Designing a nanobody against a bacterial TfoX C-terminal domain

The nanobody covers a patch of helices and adjoining loops on a bacterial TfoX C-terminal domain-containing protein, where hydrophobic side chains lie among acidic residues and arginines. All structures and outcomes here are computer predictions, and none has been checked by experiment.

Target sequence: MRDKSAHLGSCIEKETAMLNIGPTSRTWLAEVGIATVEDLRRAGVVTVWRMVKERQPKATLNLLWGLEGAATGRDWRAIDTARKAELKQAALRM

Starting nanobody: QVQLVESGGGVVQAGGSLRLSCAASGSTSIIVQWAWYRQAPGNVRRLVAAIWTTVPLENYEDSVRGRFTISRDNAENTVSLQMNSLKPEDTAIYYCNVMLYSPSTDKFRFSWGQGTQVTVSS

Folding the sequences together gives this model.
């Protein structure tokens, strides 16, 4: 049991899918040249979200949470409030 | 703002090659990504290739991987797309695109070229 999170995390760690990223969002990511989790990690979650948002006004902070989850191998619901606040500030800072 | 001028389109037989070029001028914003898109008749505009200036990252649509090569020239402020082994299904209007970042406003924006026709005959 102590590795249940790690085992579920191993499914996420296989990086075979972008967790919580649906077909529409995957299309938006492809349009900015992001196809894989490694691409996302290299380019940076906030930068990618801001590029998508510029092209797609419908993009919301829910996508930002999904991208962070995909990049770190976690469900977006597991991202704590402090981390979400950091991401939001970086993404929406004017 | 930024002006993008594409060149290099035309008509070529299947199996041939073309090189597209796009030059950017008139902006002090930072180009963070160059890209080529294409739009075939009756289809949406889709990414063909992208190259980033801020990290060593470039990507290709699956159908062109291994045949097309995107490259940039910082000194000339240009991007190129070398297209080899062209197929009739590569026929489309090709558009240059840049994603710009302005440090003074902390805003991203993108800009399009006018498009250049590529026609691959069988």
């Amino acid at each position: 049991m102590r590795d249940k999170s790690a085992h579920l995390g191993s499914c996420i760690e296989k990086e075979t899918a972008m967790l919580n990223i649906g077909p529409t969002s995957r299309t938006w990511l492809a349009e900015v040249g992001i196809a894989t989790v490694e691409d996302l990690r290299r380019a940076g979650v906030v930068t990618v979200w801001r590029m998508v948002k510029e092209r797609q006004p419908k993009a919301t902070l829910n996508l930002l949470w999904g991208l962070e989850g995909a990049a770190t191998g976690r469900d977006w619901r597991a991202i704590d409030t402090a981390r979400k606040a950091e991401l939001k500030q970086a993404a929406l800072r004017m | 703002q930024v002006q993008l001028v594409e060149s290099g389109g035309g008509v070529v037989q299947a199996g041939g090659s073309l090189r597209l070029s796009c030059a950017a001028s008139g902006s002090t914003s930072i180009i963070v990504q160059w890209a080529w898109y294409r739009q075939a008749p009756g289809n949406v505009r889709r990414l063909v290739a992208a190259i980033w200036t801020t990290v060593p990252l470039e990507n290709y649509e699956d159908s062109v991987r291994g045949r097309f090569t995107i490259s940039r020239d910082n000194a000339e402020n240009t991007v190129s797309l070398q297209m080899n082994s062209l197929k009739p299904e590569d026929t489309a209007i090709y558009y240059c695109n840049v994603m710009l970042y302005s440090p003074s406003t902390d805003k991203f924006r993108f800009s399009w070229g006018q498009g250049t026709q590529v026609t691959v005959s069988s």

Numbering runs sequentially along each chain, without an antibody scheme. Mutations are always in the nanobody, and each variant is built on and compared with the best design so far.

1. What do N97L and D106E do together? In CDR3, N97 grazes target R55, while D106 forms salt bridges with target R50 and R93 and a backbone hydrogen bond to R50. Result: Predicted binding is greatly reduced. No reliable pose emerges, so keeping the negative charge at 106 is not enough in this pair.

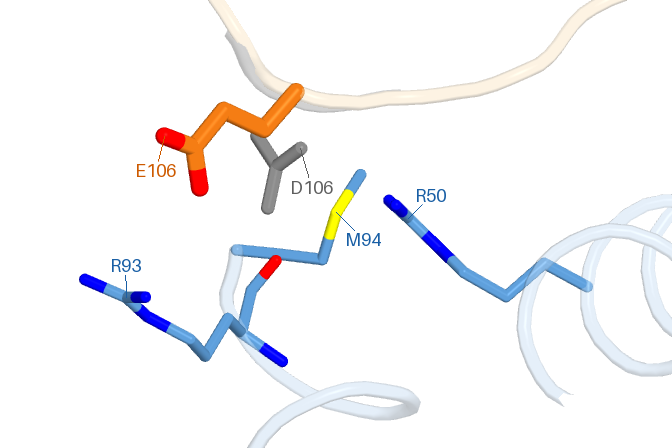
D106E is shown near target R50, R93 and M94, with the old side chain gray, the new one orange and target residues blue. Only one of the repeated predictions is pictured each time, with dashes for its possible hydrogen bonds; only those that persist from model to model count as bonds in the text.

2. How does a variant with V55R, L57N, D106Y and F110K fare? In CDR2, V55 rests on target R42 and L57 on target D39 and R42. In CDR3, D106 holds its salt bridges and F110 lies against target E54 and R55. Result: Predicted binding is reduced. The nanobody docks differently: N57 meets target R42, Y106 target P23 and K110 target I12, while the new arginine finds no lasting partner. Added positive charge may suit this arginine-rich patch poorly.

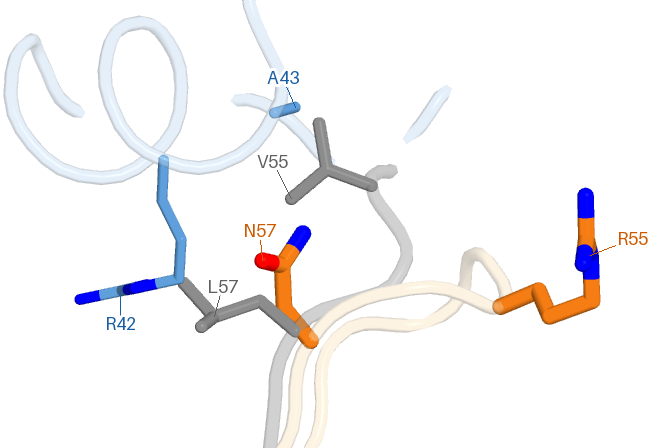
L57N and V55R appear near target R42 and A43, with the old binder laid onto the new pose.

3. What follows from F108P and F110H? The CDR3 ring of F108 lies on target R50 and M51, and that of F110 on target E54 and R55. Result: Predicted binding is sharply reduced, with no trustworthy pose. Losing two hydrophobic rings, or constraining the backbone with proline, could be responsible.

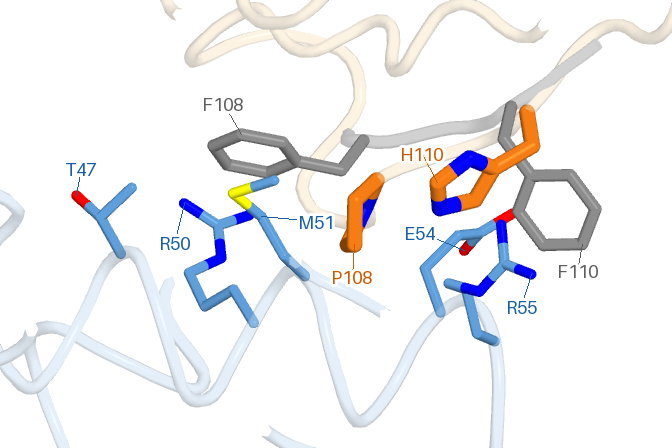
F108P and F110H are laid onto the earlier pose near target R50, M51, E54 and R55.

4. How about F108L with R109K? F108 covers target R50 and M51, and its neighbor R109 only brushes target E54. Result: Although both mutations are conservative, predicted binding is much reduced and the docking is uncertain. Leucine may lack the ring's packing surface, but its effect is not isolated.

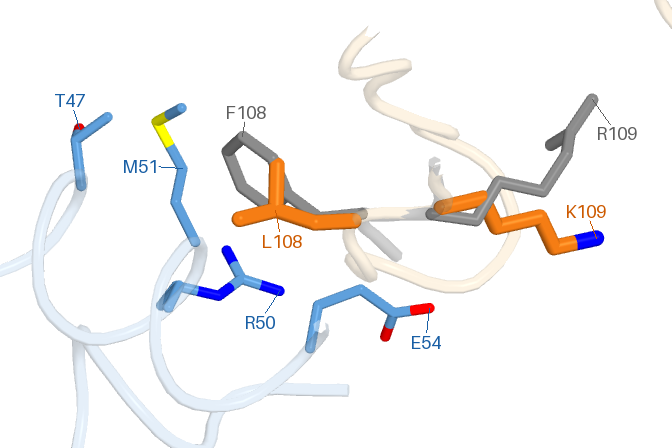
F108L and R109K are laid onto the earlier pose near target R50, M51 and E54.

5. What happens with T105E and K107Q? In CDR3, T105 has no consistent target partner and K107 scarcely reaches target R50. Result: Predicted binding is greatly reduced, and no convincing complex forms. Such sparse original contacts do not explain the loss.

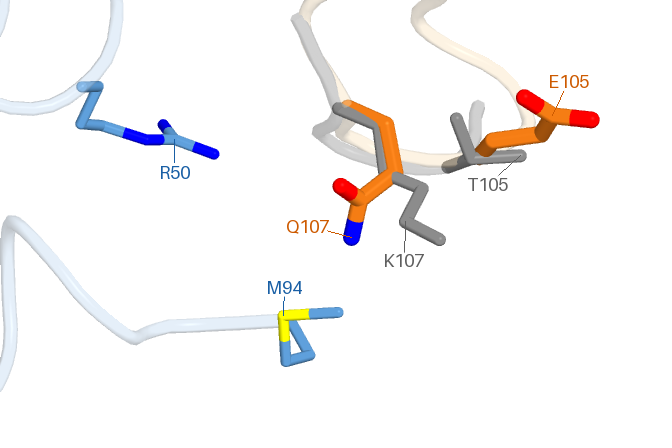
K107Q and T105E are laid onto the earlier pose near target R50 and M94.

6. How do K107P and F108Y compare? K107 skims target R50, while F108 sits against target R50 and M51. Result: Again predicted binding is strongly reduced, with no dependable pose. The ring survives, so the proline's constraint or the added hydroxyl may be at fault.

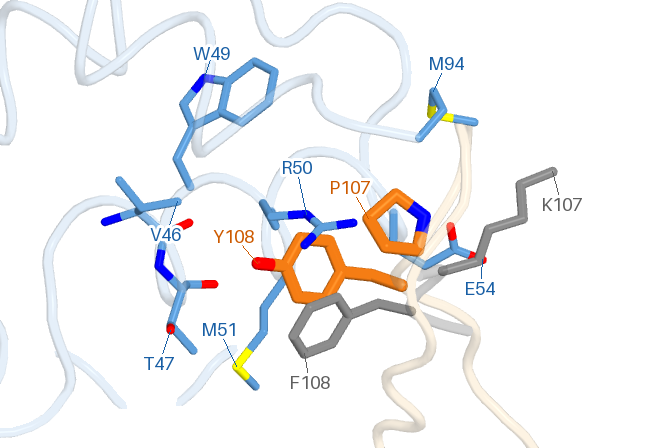
F108Y and K107P are laid onto the earlier pose near target R50, M51 and E54.

7. What comes of pairing L57Y with F110N? L57 leans on target D39 and R42, and F110 on target E54 and R55. Result: Predicted binding is heavily reduced and the nanobody cannot be placed reliably. Packing may suffer in CDR2 and CDR3 at once.

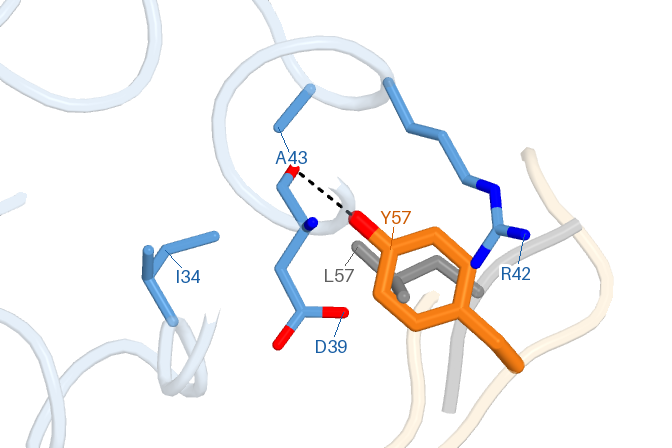
L57Y is shown near target I34, D39, R42 and A43.

8. What about A50E, K107E, F108R and R109V? A50 in CDR2 grazes target G33. K107 and R109 lightly touch target R50 and E54 respectively, and F108 covers target R50 and M51. Result: This variant's predicted binding is far reduced, with no settled pose. An arginine facing target R50 could be repelled, though all four mutations alter charge.

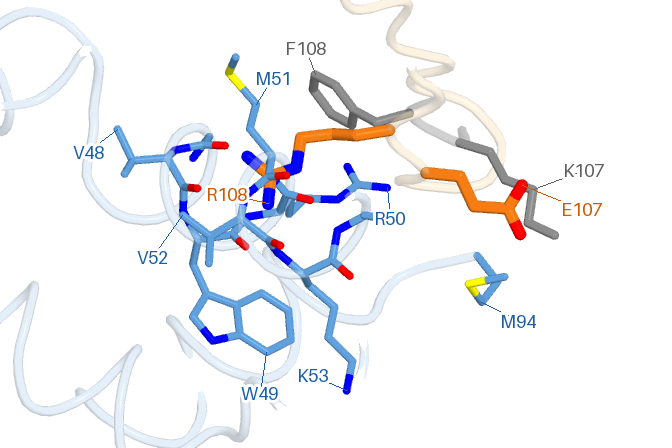
F108R and K107E are laid onto the earlier pose near target R50, M51 and E54.

9. What does L57D do alone? The leucine lies against target D39 and R42. Result: Predicted binding is sharply reduced, leaving no credible pose. Aspartate could in principle pair with target R42, but it gives up hydrophobic surface and probably brings negative charge close to target D39.

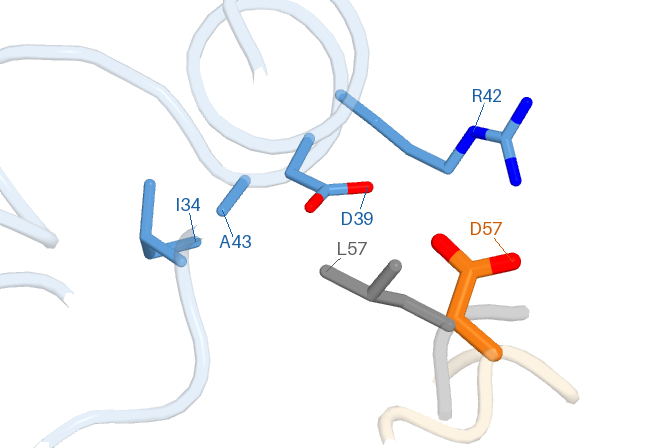
L57D is laid onto the earlier pose near target D39 and R42.

10. How do N59T, N97Y, F108M and F110W act together? N59 in CDR2 hydrogen-bonds to target D39 and the backbone of target G33. N97 brushes target R55, while F108 and F110 span target R50, M51, E54 and R55. Result: Predicted binding is greatly reduced and the pose is uncertain. Threonine may be too short for the asparagine's bonds, but no mutation can be singled out.

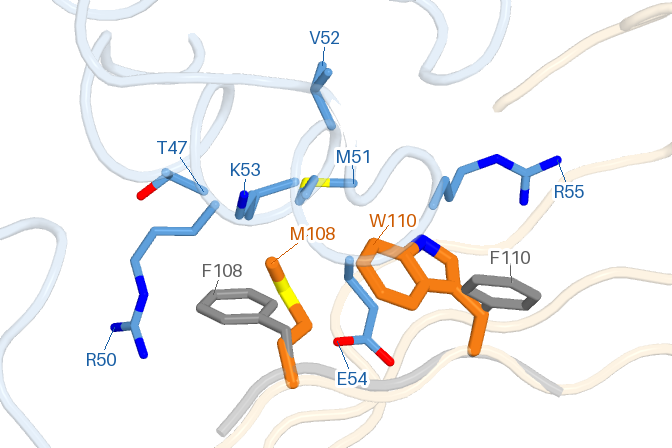
F108M and F110W are laid onto the earlier pose near target R50, M51, E54 and R55.

11. And L57Y by itself? It replaces the leucine resting on target D39 and R42, this time leaving F110 intact. Result: The single mutation is enough to leave predicted binding much reduced, with no reliable pose. Taken with L57D, this suggests the site prefers a medium-sized aliphatic side chain.

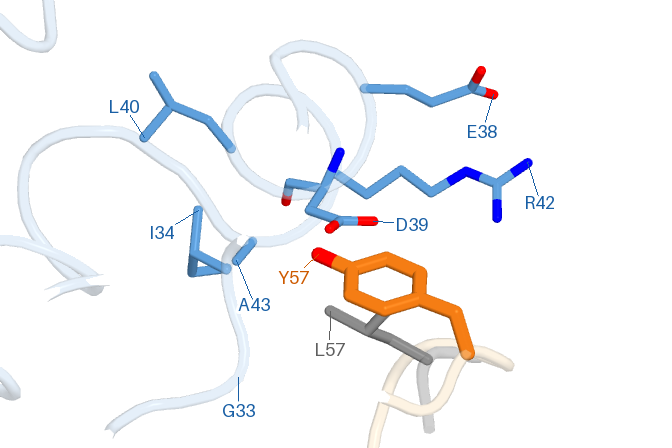
L57Y is shown among target G33, I34, D39, R42 and A43.

12. What does N97Y do on its own? The asparagine makes only glancing contact with target R55. Result: Predicted binding is improved, and Y97 is carried forward. The tyrosine both hydrogen-bonds to target R55 and packs against it, probably helped by its longer reach and flat ring.

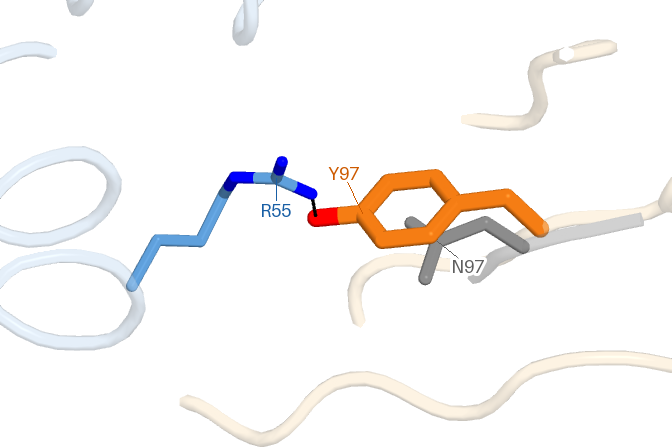
N97Y is shown beside target R55.

13. What is the effect of W52F with P56L? In CDR2, W52 sits on the hydrophobic patch of target I34, A43 and M51, and the P56 backbone hydrogen-bonds to target R42. Result: The pair improves predicted binding, and both mutations are kept. F52 and L56 retain those contacts, and nanobody M99 gains packing on target E54. A smaller ring or freer backbone may let the loop settle better, but the two cannot be separated.

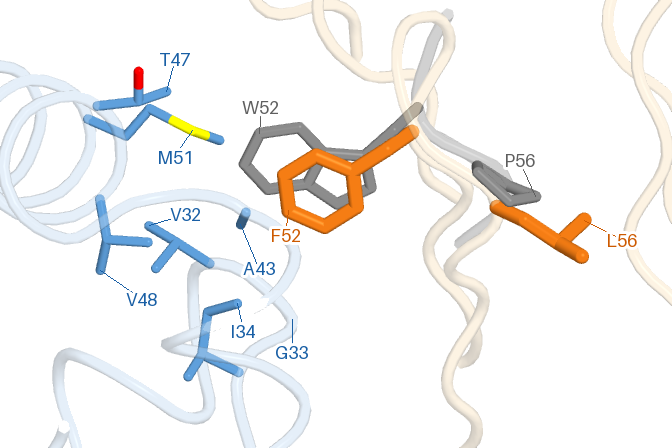
W52F and P56L are shown near target I34, A43 and M51.

14. How does D106S fare? D106 forms salt bridges with target R50 and R93, packs on R93 and hydrogen-bonds to R50 through its backbone. Result: Predicted binding is strongly reduced. The pose shifts and serine keeps no lasting target contact, suggesting that the aspartate helps position this design.

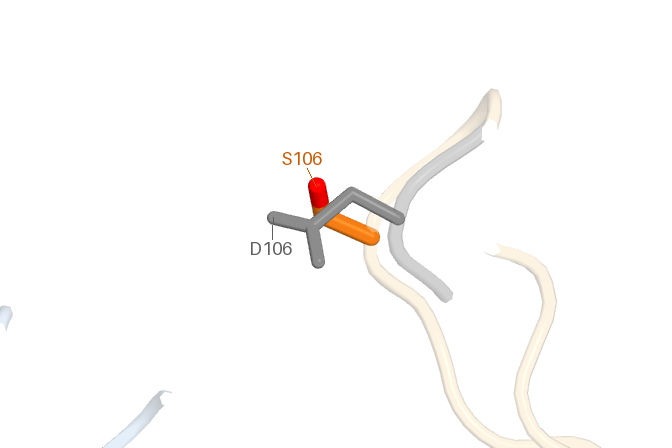
D106S is shown with the old binder laid onto the new pose and no target residue close enough to draw.

15. What happens with F110W alone? F110 lies on target E54 and R55, the arginine that nanobody Y97 also contacts. Result: Predicted binding is greatly reduced, and no dependable pose remains. The larger ring may not fit among its present neighbors.

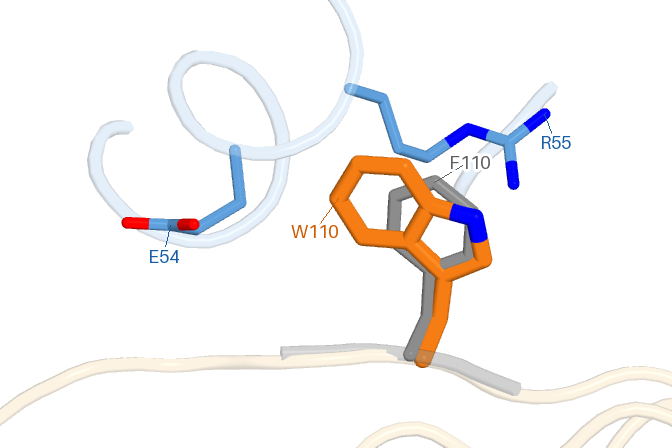
F110W is shown near target E54 and R55.

16. What about F52M? The phenylalanine covers target I34, A43 and M51. Result: Predicted binding is sharply reduced. M52 keeps target A43 and M51 but misses I34. Nanobody V55 leaves target R42 and N59 loses its bond to target D39, although Q33 and N59 gain packing on target V32 and G33 respectively. A broad ring probably seats CDR2 better than a flexible chain.

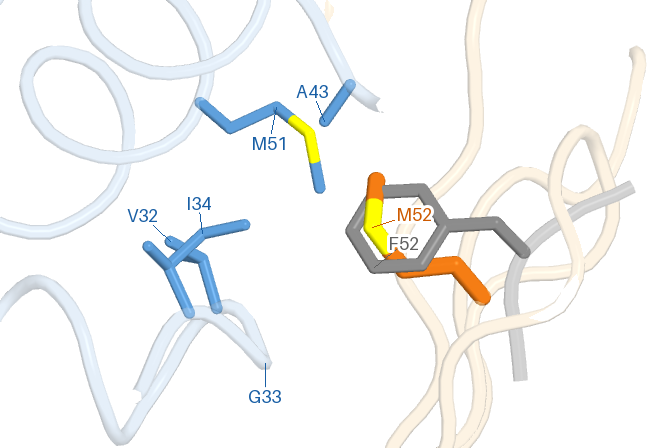
F52M is shown near target I34, A43 and M51.

17. What do Y97N, M99F, T105L and F110W do in combination? Y97 bonds to and packs on target R55, M99 rests on target M51 and E54, T105 has no regular partner, and F110 covers target E54 and R55. Result: Predicted binding is improved, and all four mutations are kept. W110 spreads over target V32, M51, E54 and R55 and hydrogen-bonds to the M51 backbone. F99 adds target R50, N97 bonds to target R55, and L105 stays unengaged. Nanobody Y37 gains packing on target R55 and F108 on target M94, while D106 loses its bonds to target R50. Both earlier W110 variants carry Y97, so asparagine may make room, though no variant isolates this.

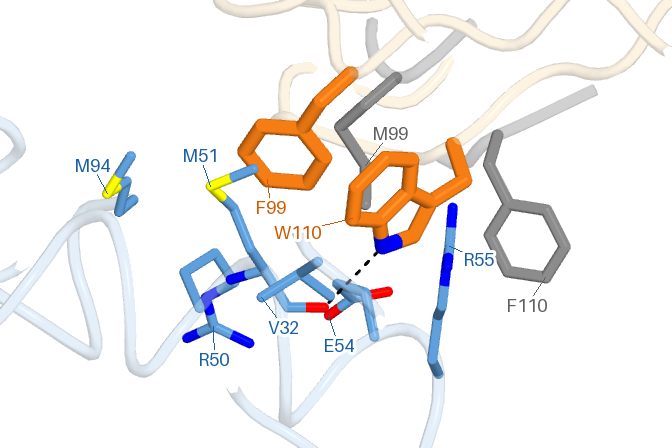
F110W and M99F are shown near target V32, R50, M51, E54 and R55.

Variant 17 is the best overall, with a confidently modelled interface and predicted binding greatly improved over the start. It carries W52F, P56L, M99F, T105L and F110W.

Final nanobody: QVQLVESGGGVVQAGGSLRLSCAASGSTSIIVQWAWYRQAPGNVRRLVAAIFTTVLLENYEDSVRGRFTISRDNAENTVSLQMNSLKPEDTAIYYCNVFLYSPSLDKFRWSWGQGTQVTVSS

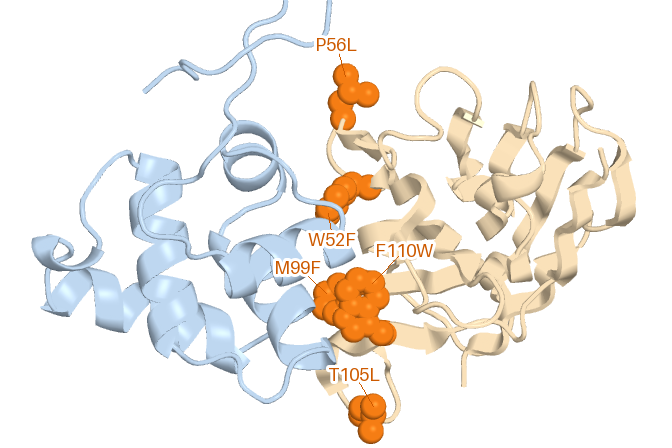
The final complex shows the target in pale blue, the nanobody in pale orange and side chains that differ from the start as orange spheres.

What does this target want? The predictions favor aromatic rings around target M51: nanobody F52 toward target I34 and A43, and F99 and W110 along the helix bearing target E54. Target R55 takes hydrogen bonds from nanobody Y37 and N97 and packing from Y37, W110 and W112, while nanobody K107 forms a salt bridge with target E54. Nanobody Q33, Y37 and N59 bond to the target backbone at V32, E31 and G33 respectively, and aliphatic V55 and L57 cover target R42 and D39.

The predictions disfavor methionine at nanobody position 52, aspartate or tyrosine at 57, serine at 106 in the design tested, and W110 alongside Y97. Keeping F108 looks prudent, although it is only ever mutated together with other residues.